# Substitutions in an antibody Fv directed at a BrnT family toxin

A surface rich in glycine and exposed backbone offers a binder few side chains to grip. The site considered here, on a BrnT family toxin from Acetobacteraceae, mixes such stretches with small hydrophobic patches and charges of both signs, so an antibody must combine close packing with well-placed polar groups. All structures and changes in binding described here are computational predictions, not experimental observations.

Target sequence: MTATHHAFDWHDEKSAACLAIRGFDFIYAARIFLGEVIEREDTRKDYGETRIQAVGMIEGCRYMVVYTRRGDVTWIISARRMHGKEWKKWQG

Starting Fv: VH: QVQLVQSGAEVKKPGASVKVSCKASGYTSSKFELNWVRQAPGQGLEWMGEITANPGDNYYDEKFQGRVTMTRDTSISTAYMELSRLRSDDTAVYYCAREVIYNDVSESYWGQGTTVTVSS VL: DIQMTQSPSFLSASVGDRVTITCRASQSIGILLAWYQQKPEKAPKRLIYKATNLQSGVPSRFSGSGSGTEFTLTISSLQPEDFATYYCQQDDDVPYTFGQGTKLEIK

Computed backbone of the complex, before any changes:
Amino acid sequence: MTATHHAFDWHDEKSAACLAIRGFDFIYAARIFLGEVIEREDTRKDYGETRIQAVGMIEGCRYMVVYTRRGDVTWIISARRMHGKEWKKWQG
Amino acid sequence: QVQLVQSGAEVKKPGASVKVSCKASGYTSSKFELNWVRQAPGQGLEWMGEITANPGDNYYDEKFQGRVTMTRDTSISTAYMELSRLRSDDTAVYYCAREVIYNDVSESYWGQGTTVTVSS
Amino acid sequence: DIQMTQSPSFLSASVGDRVTITCRASQSIGILLAWYQQKPEKAPKRLIYKATNLQSGVPSRFSGSGSGTEFTLTISSLQPEDFATYYCQQDDDVPYTFGQGTKLEIK
């Protein structure tokens, strides 16, 4: 079952920090959901909520977006670029 | 407005280490991500590695693995590249650079370069 | 690792000439290619990012094209300040490798 992603939100401070540190904000990062994504539950830690790692592409660049569901809203927690070696693993 | 200012030239003996600094000014984040690039005399550009927001996620070109460490001091907005067990073929100009291509707005800022000479 | 090969390695041309420099990647990199200009004793200056996007402040006589494994940088009418060394760099996967460079000299 593929999750539907139509509405997005986040903490504005985290989006602004991502822009300053990495050069893109969460509005930009949300664009991965316009294409094909590979999603996996983030089990690296017990977060007290379900967090999903989503990997997708924007204009040829690959990104990892971590989000949680809050009702029908995709709540973006973090985003970073993913280099090609990691992307190849996701495809396999 | 954004400026990357590097530490001064260094002369080192083979076997020594060098630590080059790169201070960012005119930028609001102390965790900005950077690349390090070097250029031996008369040669092309060689990418060395990337310092990311999370130090465990730094990537170094394998030819420098075990000899290079990239760190930062966020209190003074300064990044460092340290290269150990220097050889004569490590003689080069070392650059820090910030390169952003992810938005309609792009950033490309380079430090002035730091000459490191390794001679016996 | 992705190998980047430029041609030619050396180019002699006159002011007003059109020149083309090519860059080939050992595997597809999509559009993730940048072009740099470097003058002696100066840091490189990015001219083009994502294969075709002109960096702000770069004259419109510079243009980039290509995708996948083959890319070109074109200077439509050489000016005296364009004599420099040019590098491509792939930005698809670490290590972000450069081409070996193309030195453009006055004829």
């Amino acid at each position: 079952m593929t999750a539907t992603h139509h509405a997005f939100d986040w903490h504005d401070e985290k989006s602004a920090a991502c822009l300053a540190i990495r050069g893109f904000d969460f509005i930009y990062a949300a664009r991965i959901f316009l294409g094909e994504v590979i999603e996996r539950e983030d089990t690296r830690k017990d977060y007290g909520e379900t967090r999903i790692q989503a990997v997708g592409m924007i204009e040829g660049c690959r990104y990892m977006v971590v989000y949680t569901r809050r009702g029908d809203v995709t709540w973006i927690i973090s985003a970073r670029r993913m280099h090609g070696k990691e992307w190849k693993k996701w495809q396999g | 407005q954004v400026q990357l200012v590097q530490s001064g030239a260094e002369v080192k003996k083979p076997g020594a280490s060098v630590k080059v600094s790169c201070k960012a000014s005119g930028y609001t984040s102390s965790k900005f991500e950077l690349n390090w690039v070097r250029q031996a005399p008369g040669q092309g550009l060689e990418w060395m590695g990337e310092i990311t927001a999370n130090p465990g996620d730094n990537y170094y070109d394998e030819k420098f693995q075990g000899r290079v460490t990239m760190t930062r001091d966020t209190s003074i907005s300064t990044a460092y590249m340290e290269l150990s067990r220097l050889r004569s073929d490590d003689t080069a100009v070392y650059y820090c650079a910030r390169e952003v291509i992810y938005n309609d707005v792009s950033e490309s800022y380079w430090g002035q370069g730091t000459t490191v000479t390794v001679s016996s | 690792d992705i190998q980047m090969t430029q041609s030619p390695s050396f180019l002699s041309a006159s002011v007003g000439d059109r020149v083309t420099i090519t860059c080939r990647a050992s595997q597809s990199i999509g559009i993730l290619l940048a072009w740099y200009q470097q003058k002696p004793e100066k840091a490189p200056k990015r001219l083009i990012y994502k294969a075709t996007n002109l960096q702000s402040g770069v004259p419109s006589r510079f243009s980039g094209s290509g995708s996948g494994t083959e890319f070109t940088l074109t200077i439509s009418s050489l000016q005296p300040e364009d004599f420099a060394t040019y590098y491509c760099q792939q930005d698809d996967d670490v290590p972000y490798t450069f081409g070996q460079g193309t030195k453009l000299e006055i004829k």

Numbering is sequential along each chain, rather than by an antibody scheme. Binder residues carry the prefix VH or VL, and residues without one belong to the target.

In the starting model, CDR-H1 and CDR-H3 meet the end of a target helix at Ala20, Ile21 and Arg22, and CDR-H3 continues over Gly23, Phe24 and Tyr28. CDR-L1 and CDR-L2 lie against Glu59 to Cys61, while CDR-L3 reaches Arg62, Arg81 and His83 to Lys85. Each step modifies the working design, the best so far, and is compared with it.

## VH I101Y

The substitution VH I101Y, in CDR-H3, leaves predicted affinity about the same. The isoleucine only grazes Cys61, whereas the tyrosine rests on Tyr28 and forms a backbone-to-backbone hydrogen bond with Gly23. VL Lys50 gains contacts with Tyr28 and Glu59, but VH Tyr102 leaves Phe24 and Tyr28. Gains and losses may cancel, and the substitution is not kept.

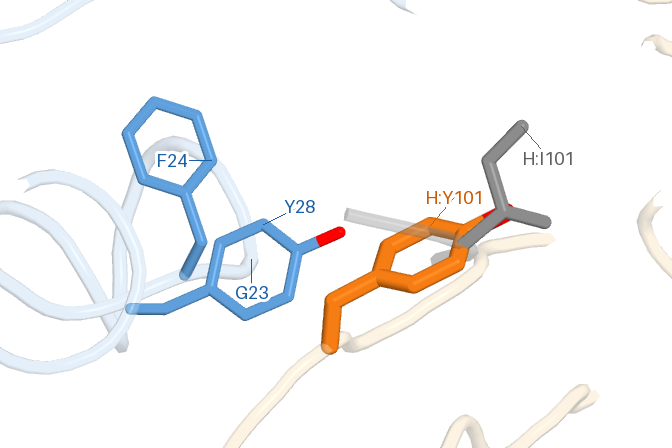
VH I101Y near Gly23, Phe24 and Tyr28, with the old binder laid onto the new pose, the old side chain gray, the new one orange and target residues blue. Here and below, any dashes link polar atoms that lie close in one sampled model; the text goes by what most predictions agree on, which may be fewer bonds.

## VH R98A

With VH R98A, predicted affinity decreases sharply. At the base of CDR-H3, the arginine hydrogen-bonds to the backbone of Ala20 and Ile21. Carbonyls at a helix end are natural partners for a cationic donor, which alanine's methyl group cannot replace. That may be why the variant has no reliable modelled pose. The arginine stays.

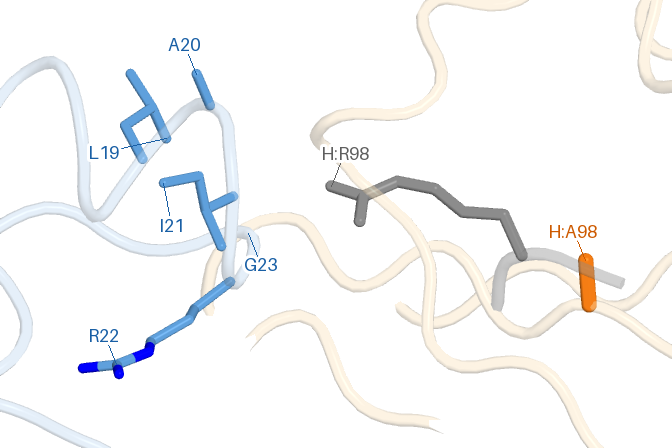
VH R98A beside the target segment from Leu19 to Gly23.

## VH Y102E

VH Y102E comes out far behind in the prediction. This CDR-H3 tyrosine lies against Arg22, Gly23, Phe24, Tyr28, Tyr63 and Arg81, and the glutamate variant cannot be placed with confidence. The nearby arginines apparently do not compensate for trading a broad aromatic surface for a carboxylate that is costly to bury. The working design is unchanged.

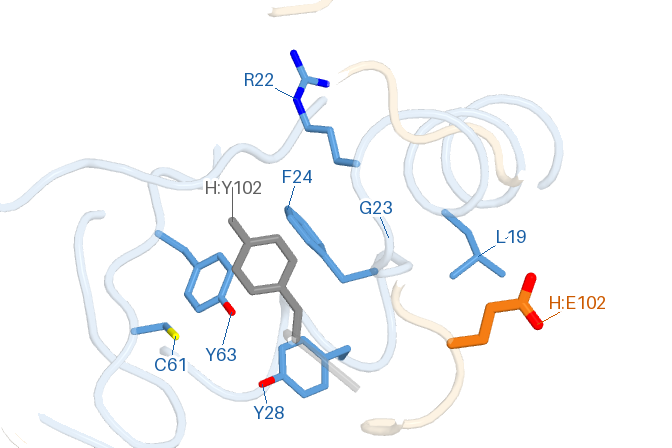
VH Y102E laid onto the earlier design's pose, among Arg22, Gly23, Phe24, Tyr28 and Tyr63.

## VL D92E

Predicted affinity holds roughly steady after VL D92E in CDR-L3. Both acids form a salt bridge with Arg62, suggesting that the pairing tolerates an extra methylene. The glutamate adds a main-chain hydrogen bond with Gly84 without evident benefit, and the aspartate is retained.

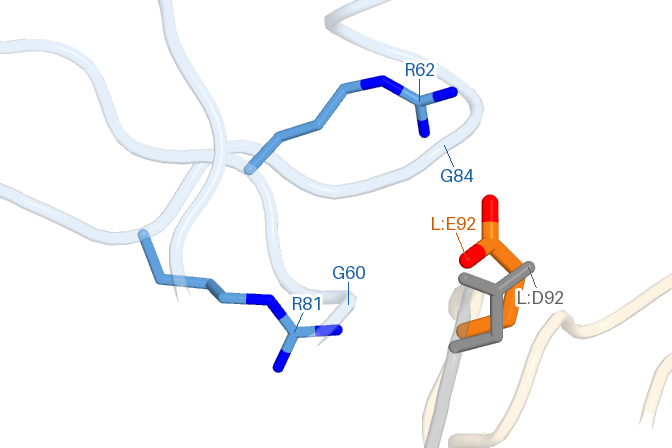
VL D92E with Gly60, Arg62, Arg81 and Gly84.

## VL D93L

Predicted affinity decreases with VL D93L, the next position in CDR-L3. The aspartate fits against Gly84 and Lys85, hydrogen-bonds to their backbone and pairs with the charge of Lys85. Leucine has a similar branched shape but none of this polar chemistry, a likely reason for the loss. The variant's pose is uncertain, and it is set aside.

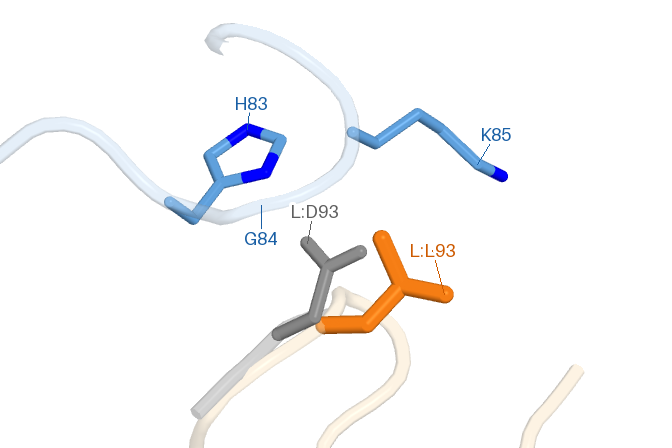
VL D93L beside His83, Gly84 and Lys85.

## VH N103H + VL I31S

The pair VH N103H + VL I31S comes out about level in the prediction. In CDR-H3, the asparagine's packing against Phe24 and Tyr28 gives way to a histidine that merely brushes Glu59. In CDR-L1, serine loses the isoleucine's marginal contact with Glu59. Neither original side chain seems essential, though opposing effects could be hidden. Neither substitution is carried forward.

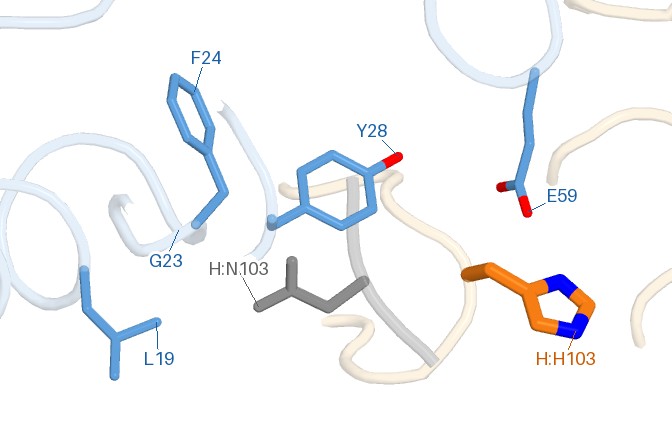
VH N103H with Phe24, Tyr28 and Glu59.

## VH S29M + VL L32Q

Predicted affinity decreases greatly with VH S29M + VL L32Q. The CDR-H1 serine sits against Ala20 and the CDR-L1 leucine covers Gly60 and Cys61, but no dependable pose emerges once they are replaced. Methionine might crowd the helix, or glutamine might be too polar for the leucine's patch. The effects cannot be separated, and both substitutions are dropped.

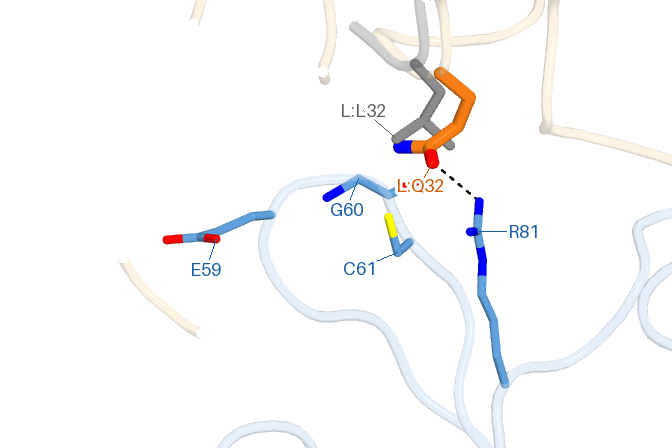
VL L32Q near Glu59, Gly60, Cys61 and Arg81.

## VH V100Y

VH V100Y, in CDR-H3, comes out far ahead in the prediction and enters the working design. Where valine touches Gly23, tyrosine lies against Leu19. VH Ser29 gains packing with Ile21, and VH Ile101 now rests on Tyr28 and bonds backbone to backbone with Gly23. Meanwhile, VH Arg98 loses its bond to Ile21, and VH Tyr102 leaves Phe24 and Tyr28.

Covering the hydrophobic Leu19 may help. A similar rearrangement around Gly23 and Tyr28 brings no gain with VH I101Y, so that shift alone is an incomplete explanation.

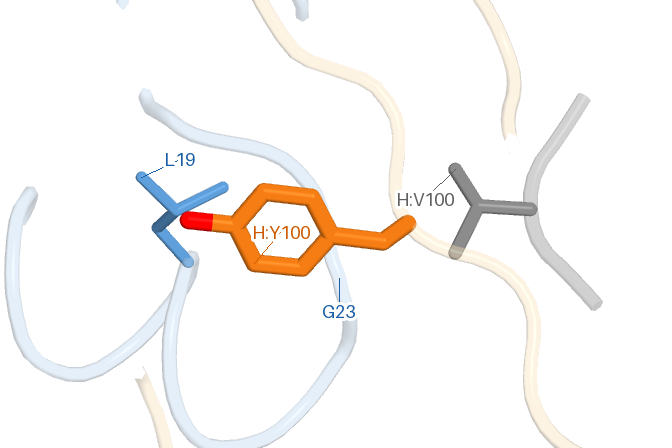
VH V100Y near Leu19 and Gly23, with the old binder laid onto the new pose.

## VH K31Y

After VH K31Y in CDR-H1, predicted affinity decreases steeply. The lysine leans on Ile21, presumably through its methylene chain, while the tyrosine variant lacks a trustworthy pose. A rigid ring may fit poorly where a slender, flexible chain lies comfortably. The lysine is kept.

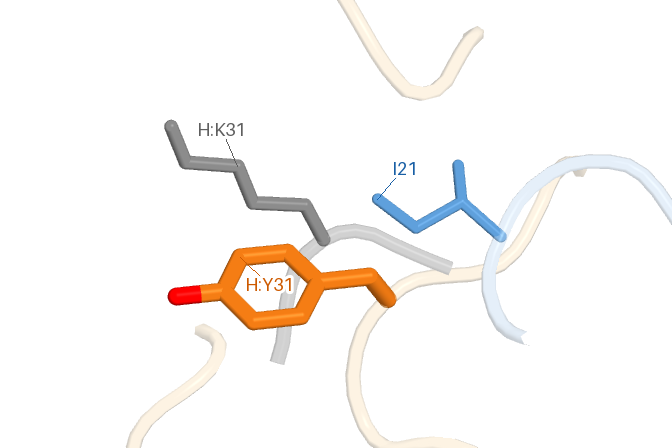
VH K31Y beside Ile21.

## VH K31D + VL D93Y

Together, VH K31D + VL D93Y come out far behind in the prediction and are discarded. The first shortens the chain lying on Ile21 and reverses its charge, and the second removes the carboxylate that engages Gly84 and Lys85. Either could account for the loss, and the modelled complex is too uncertain to show new contacts.

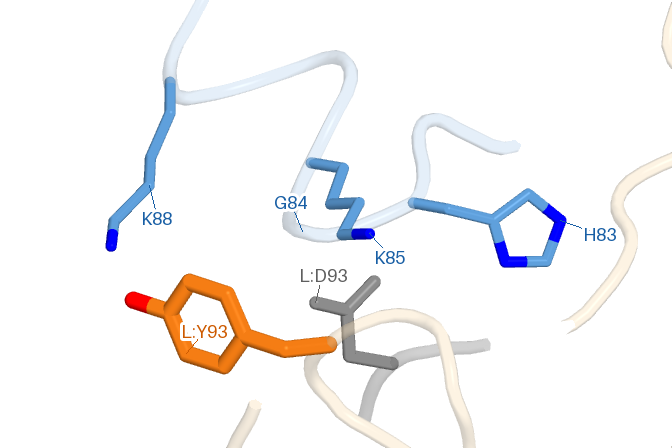
VL D93Y with His83, Gly84, Lys85 and Lys88.

## VH G56D + VH S106Y

Predicted affinity increases with VH G56D + VH S106Y, and both join the working design. VH position 56, in CDR-H2, has no stable target contact as either glycine or aspartate. The CDR-H3 serine has none either, but the longer tyrosine hydrogen-bonds to Tyr28 and Glu59. Nearby, VL Lys50 exchanges its salt bridge with Glu59 for a bond to that residue's backbone. The contacts point toward the tyrosine, although this step alone cannot assign credit.

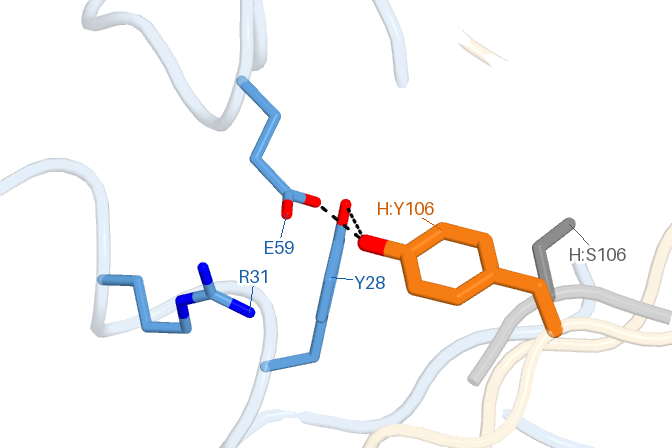
VH S106Y with Tyr28, Arg31 and Glu59.

## VH Y100V

The reversion VH Y100V comes out ahead in the prediction and is adopted. Packing moves from Leu19 back to Gly23, VH Arg98 recovers its bond to the Ile21 backbone, and VH Tyr27 loses one to the Ala16 backbone. Since the opposite exchange is favored earlier, the preference appears to depend on context. With VH Asp56 and VH Tyr106 present, the restored arginine bond may be worth more than the larger ring.

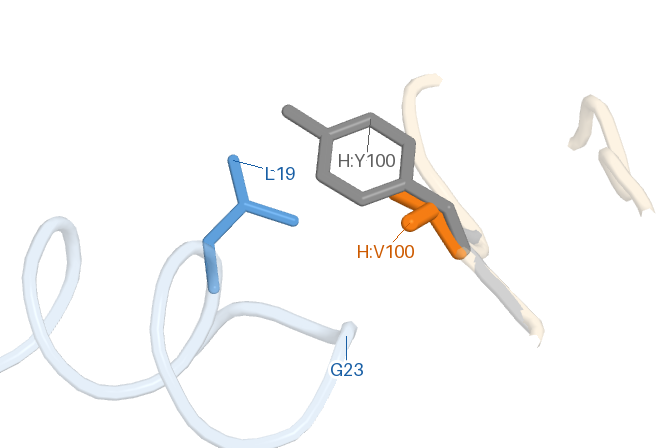
VH Y100V near Leu19 and Gly23.

## VH V105E

VH V105E makes no appreciable difference to predicted affinity. Neither valine nor glutamate at this CDR-H3 position keeps a contact with the target, which probably explains the tolerance for a new charge. VH Tyr27 regains its bond to the Ala16 backbone, but the working design remains as it is.

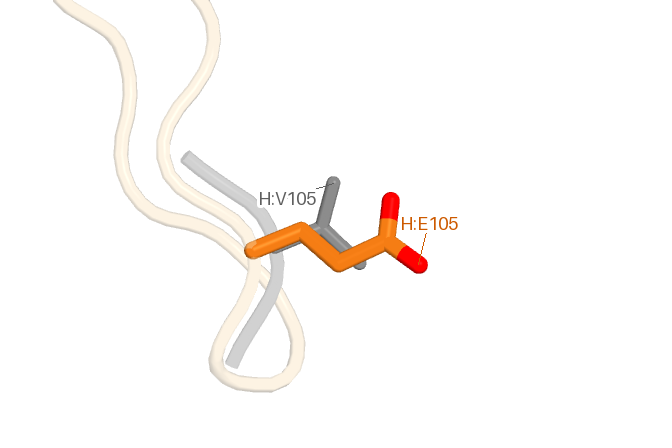
VH V105E, with no target residue close enough to be drawn.

## VH Y106S

On the reversion VH Y106S, predicted affinity decreases sharply. Serine loses the hydrogen bonds to Tyr28 and Glu59, and VL Lys50 switches from the Glu59 backbone back to its salt bridge. Because VH Asp56 remains, this step isolates the tyrosine as a major contributor, plausibly because it spans a target helix and a separate loop. The tyrosine is retained.

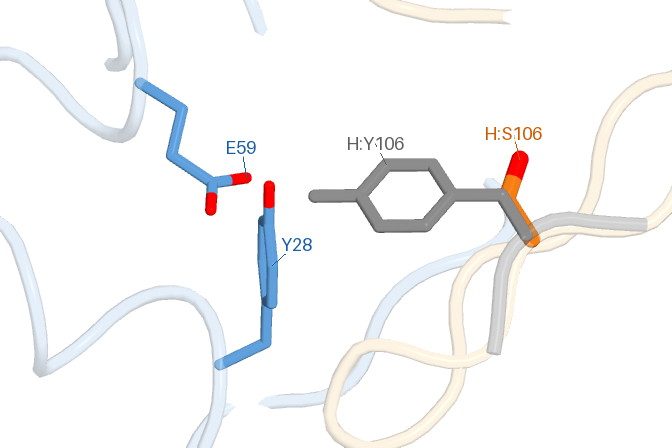
VH Y106S beside Tyr28 and Glu59.

## VL D93S

VL D93S comes out behind in the prediction. The aspartate by now hydrogen-bonds to His83 as well as engaging Gly84 and Lys85, whereas serine scarcely reaches Gly84. VL Tyr96 gains a hydrogen bond to His83, but VL Val94 loses its packing there. Taken with the leucine result, this suggests that neither shape nor polarity alone replaces the carboxylate, which stays.

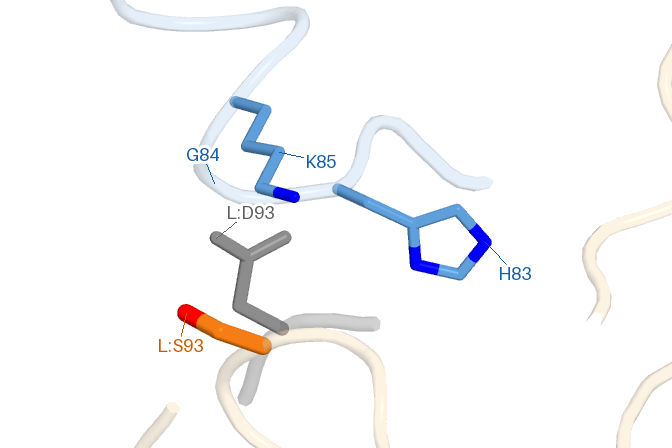
VL D93S beside His83, Gly84 and Lys85.

## VH R98L + VH I101L

A large decrease in predicted affinity follows VH R98L + VH I101L, and neither is kept. The first removes the side-chain donors to Ala20 and Ile21, while the second reshapes the residue that meets Gly23 and Tyr28. No credible pose results. Losing the arginine could suffice, judging by VH R98A, so the effect of VH I101L remains unknown.

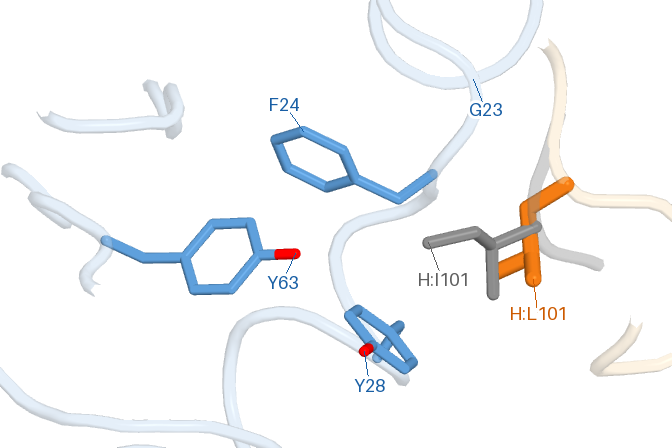
VH I101L with Gly23, Phe24, Tyr28 and Tyr63.

## VH E33P + VL D91Y

In the prediction, VH E33P + VL D91Y comes out far behind. The CDR-H1 glutamate lies against Ile21 and Arg22, with a main-chain hydrogen bond to the former and a salt bridge to the latter. Proline lacks both the charge and the amide hydrogen. In CDR-L3, a bulky tyrosine may disturb the aspartate's backbone bond to Arg81. With no secure pose and neither substitution tested alone, the cause is unresolved, and both are rejected.

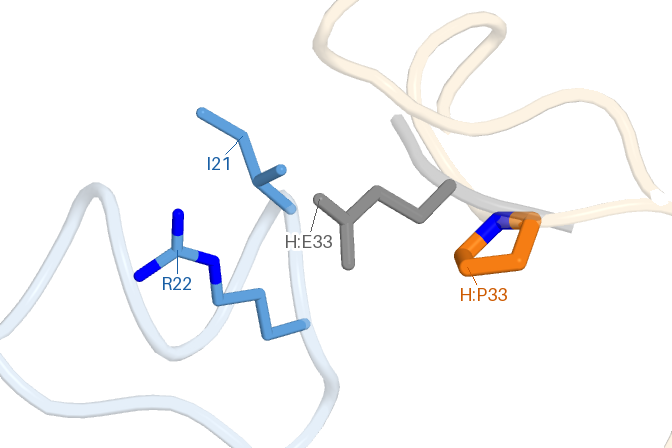
VH E33P beside Ile21 and Arg22.

## VH Y102R

Predicted affinity decreases greatly with VH Y102R. In the working design the tyrosine now rests on Leu19, which arginine only skims, and new packing between VH Ile101 and Phe24 does not make up the difference. Since both charged replacements fare poorly, the position seems to prefer a neutral aromatic side chain. The tyrosine remains.

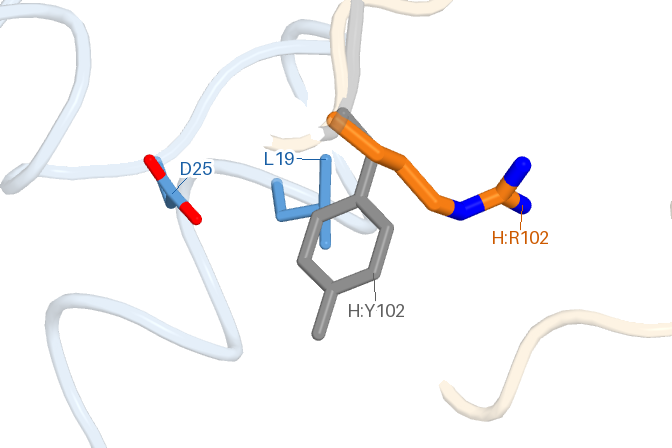
VH Y102R near Leu19 and Asp25.

## The resulting design and the target's preferences

The best design overall carries VH G56D + VH S106Y, with VH Val100 restored. It comes out far ahead of the starting Fv in the prediction, and its interface is modelled with confidence.

Final Fv: VH: QVQLVQSGAEVKKPGASVKVSCKASGYTSSKFELNWVRQAPGQGLEWMGEITANPDDNYYDEKFQGRVTMTRDTSISTAYMELSRLRSDDTAVYYCAREVIYNDVYESYWGQGTTVTVSS VL: DIQMTQSPSFLSASVGDRVTITCRASQSIGILLAWYQQKPEKAPKRLIYKATNLQSGVPSRFSGSGSGTEFTLTISSLQPEDFATYYCQQDDDVPYTFGQGTKLEIK

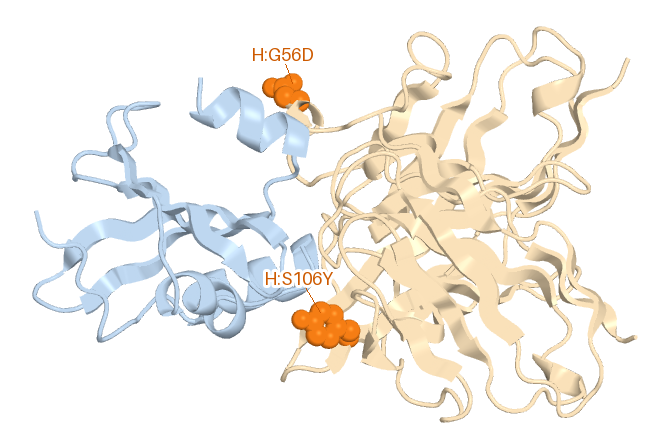
The whole final complex, with the target pale blue, the binder pale orange and the side chains that differ from the start as orange spheres.

At the helix end, the predictions favor an arginine at VH 98, donating hydrogen bonds to the backbone of Ala20 and Ile21, and a flexible chain such as VH Lys31 against Ile21. VH Glu33 complements Arg22 and VL Leu32 covers Gly60 and Cys61, although the evidence for keeping these comes only from paired substitutions.

Further along CDR-H3, they favor VH Tyr102 for aromatic packing and VH Tyr106 for its reach to Tyr28 and Glu59. The best size at VH 100 depends on the rest of the binder, with valine preferred in the final setting. In CDR-L3, VL Asp93 supplies a carboxylate suited to His83, Gly84 and Lys85. VH Asp56 has no demonstrated role of its own, and glutamate is tolerated at VL 92 and VH 105.

The predictions disfavor nonpolar replacements for VH Arg98, a ring at VH 31, a charge at VH 102, a short serine at VH 106 and loss of the acid at VL 93. They favor preserving the side chains that bond to the target's exposed backbone while extending the interface from a position that previously falls short of it.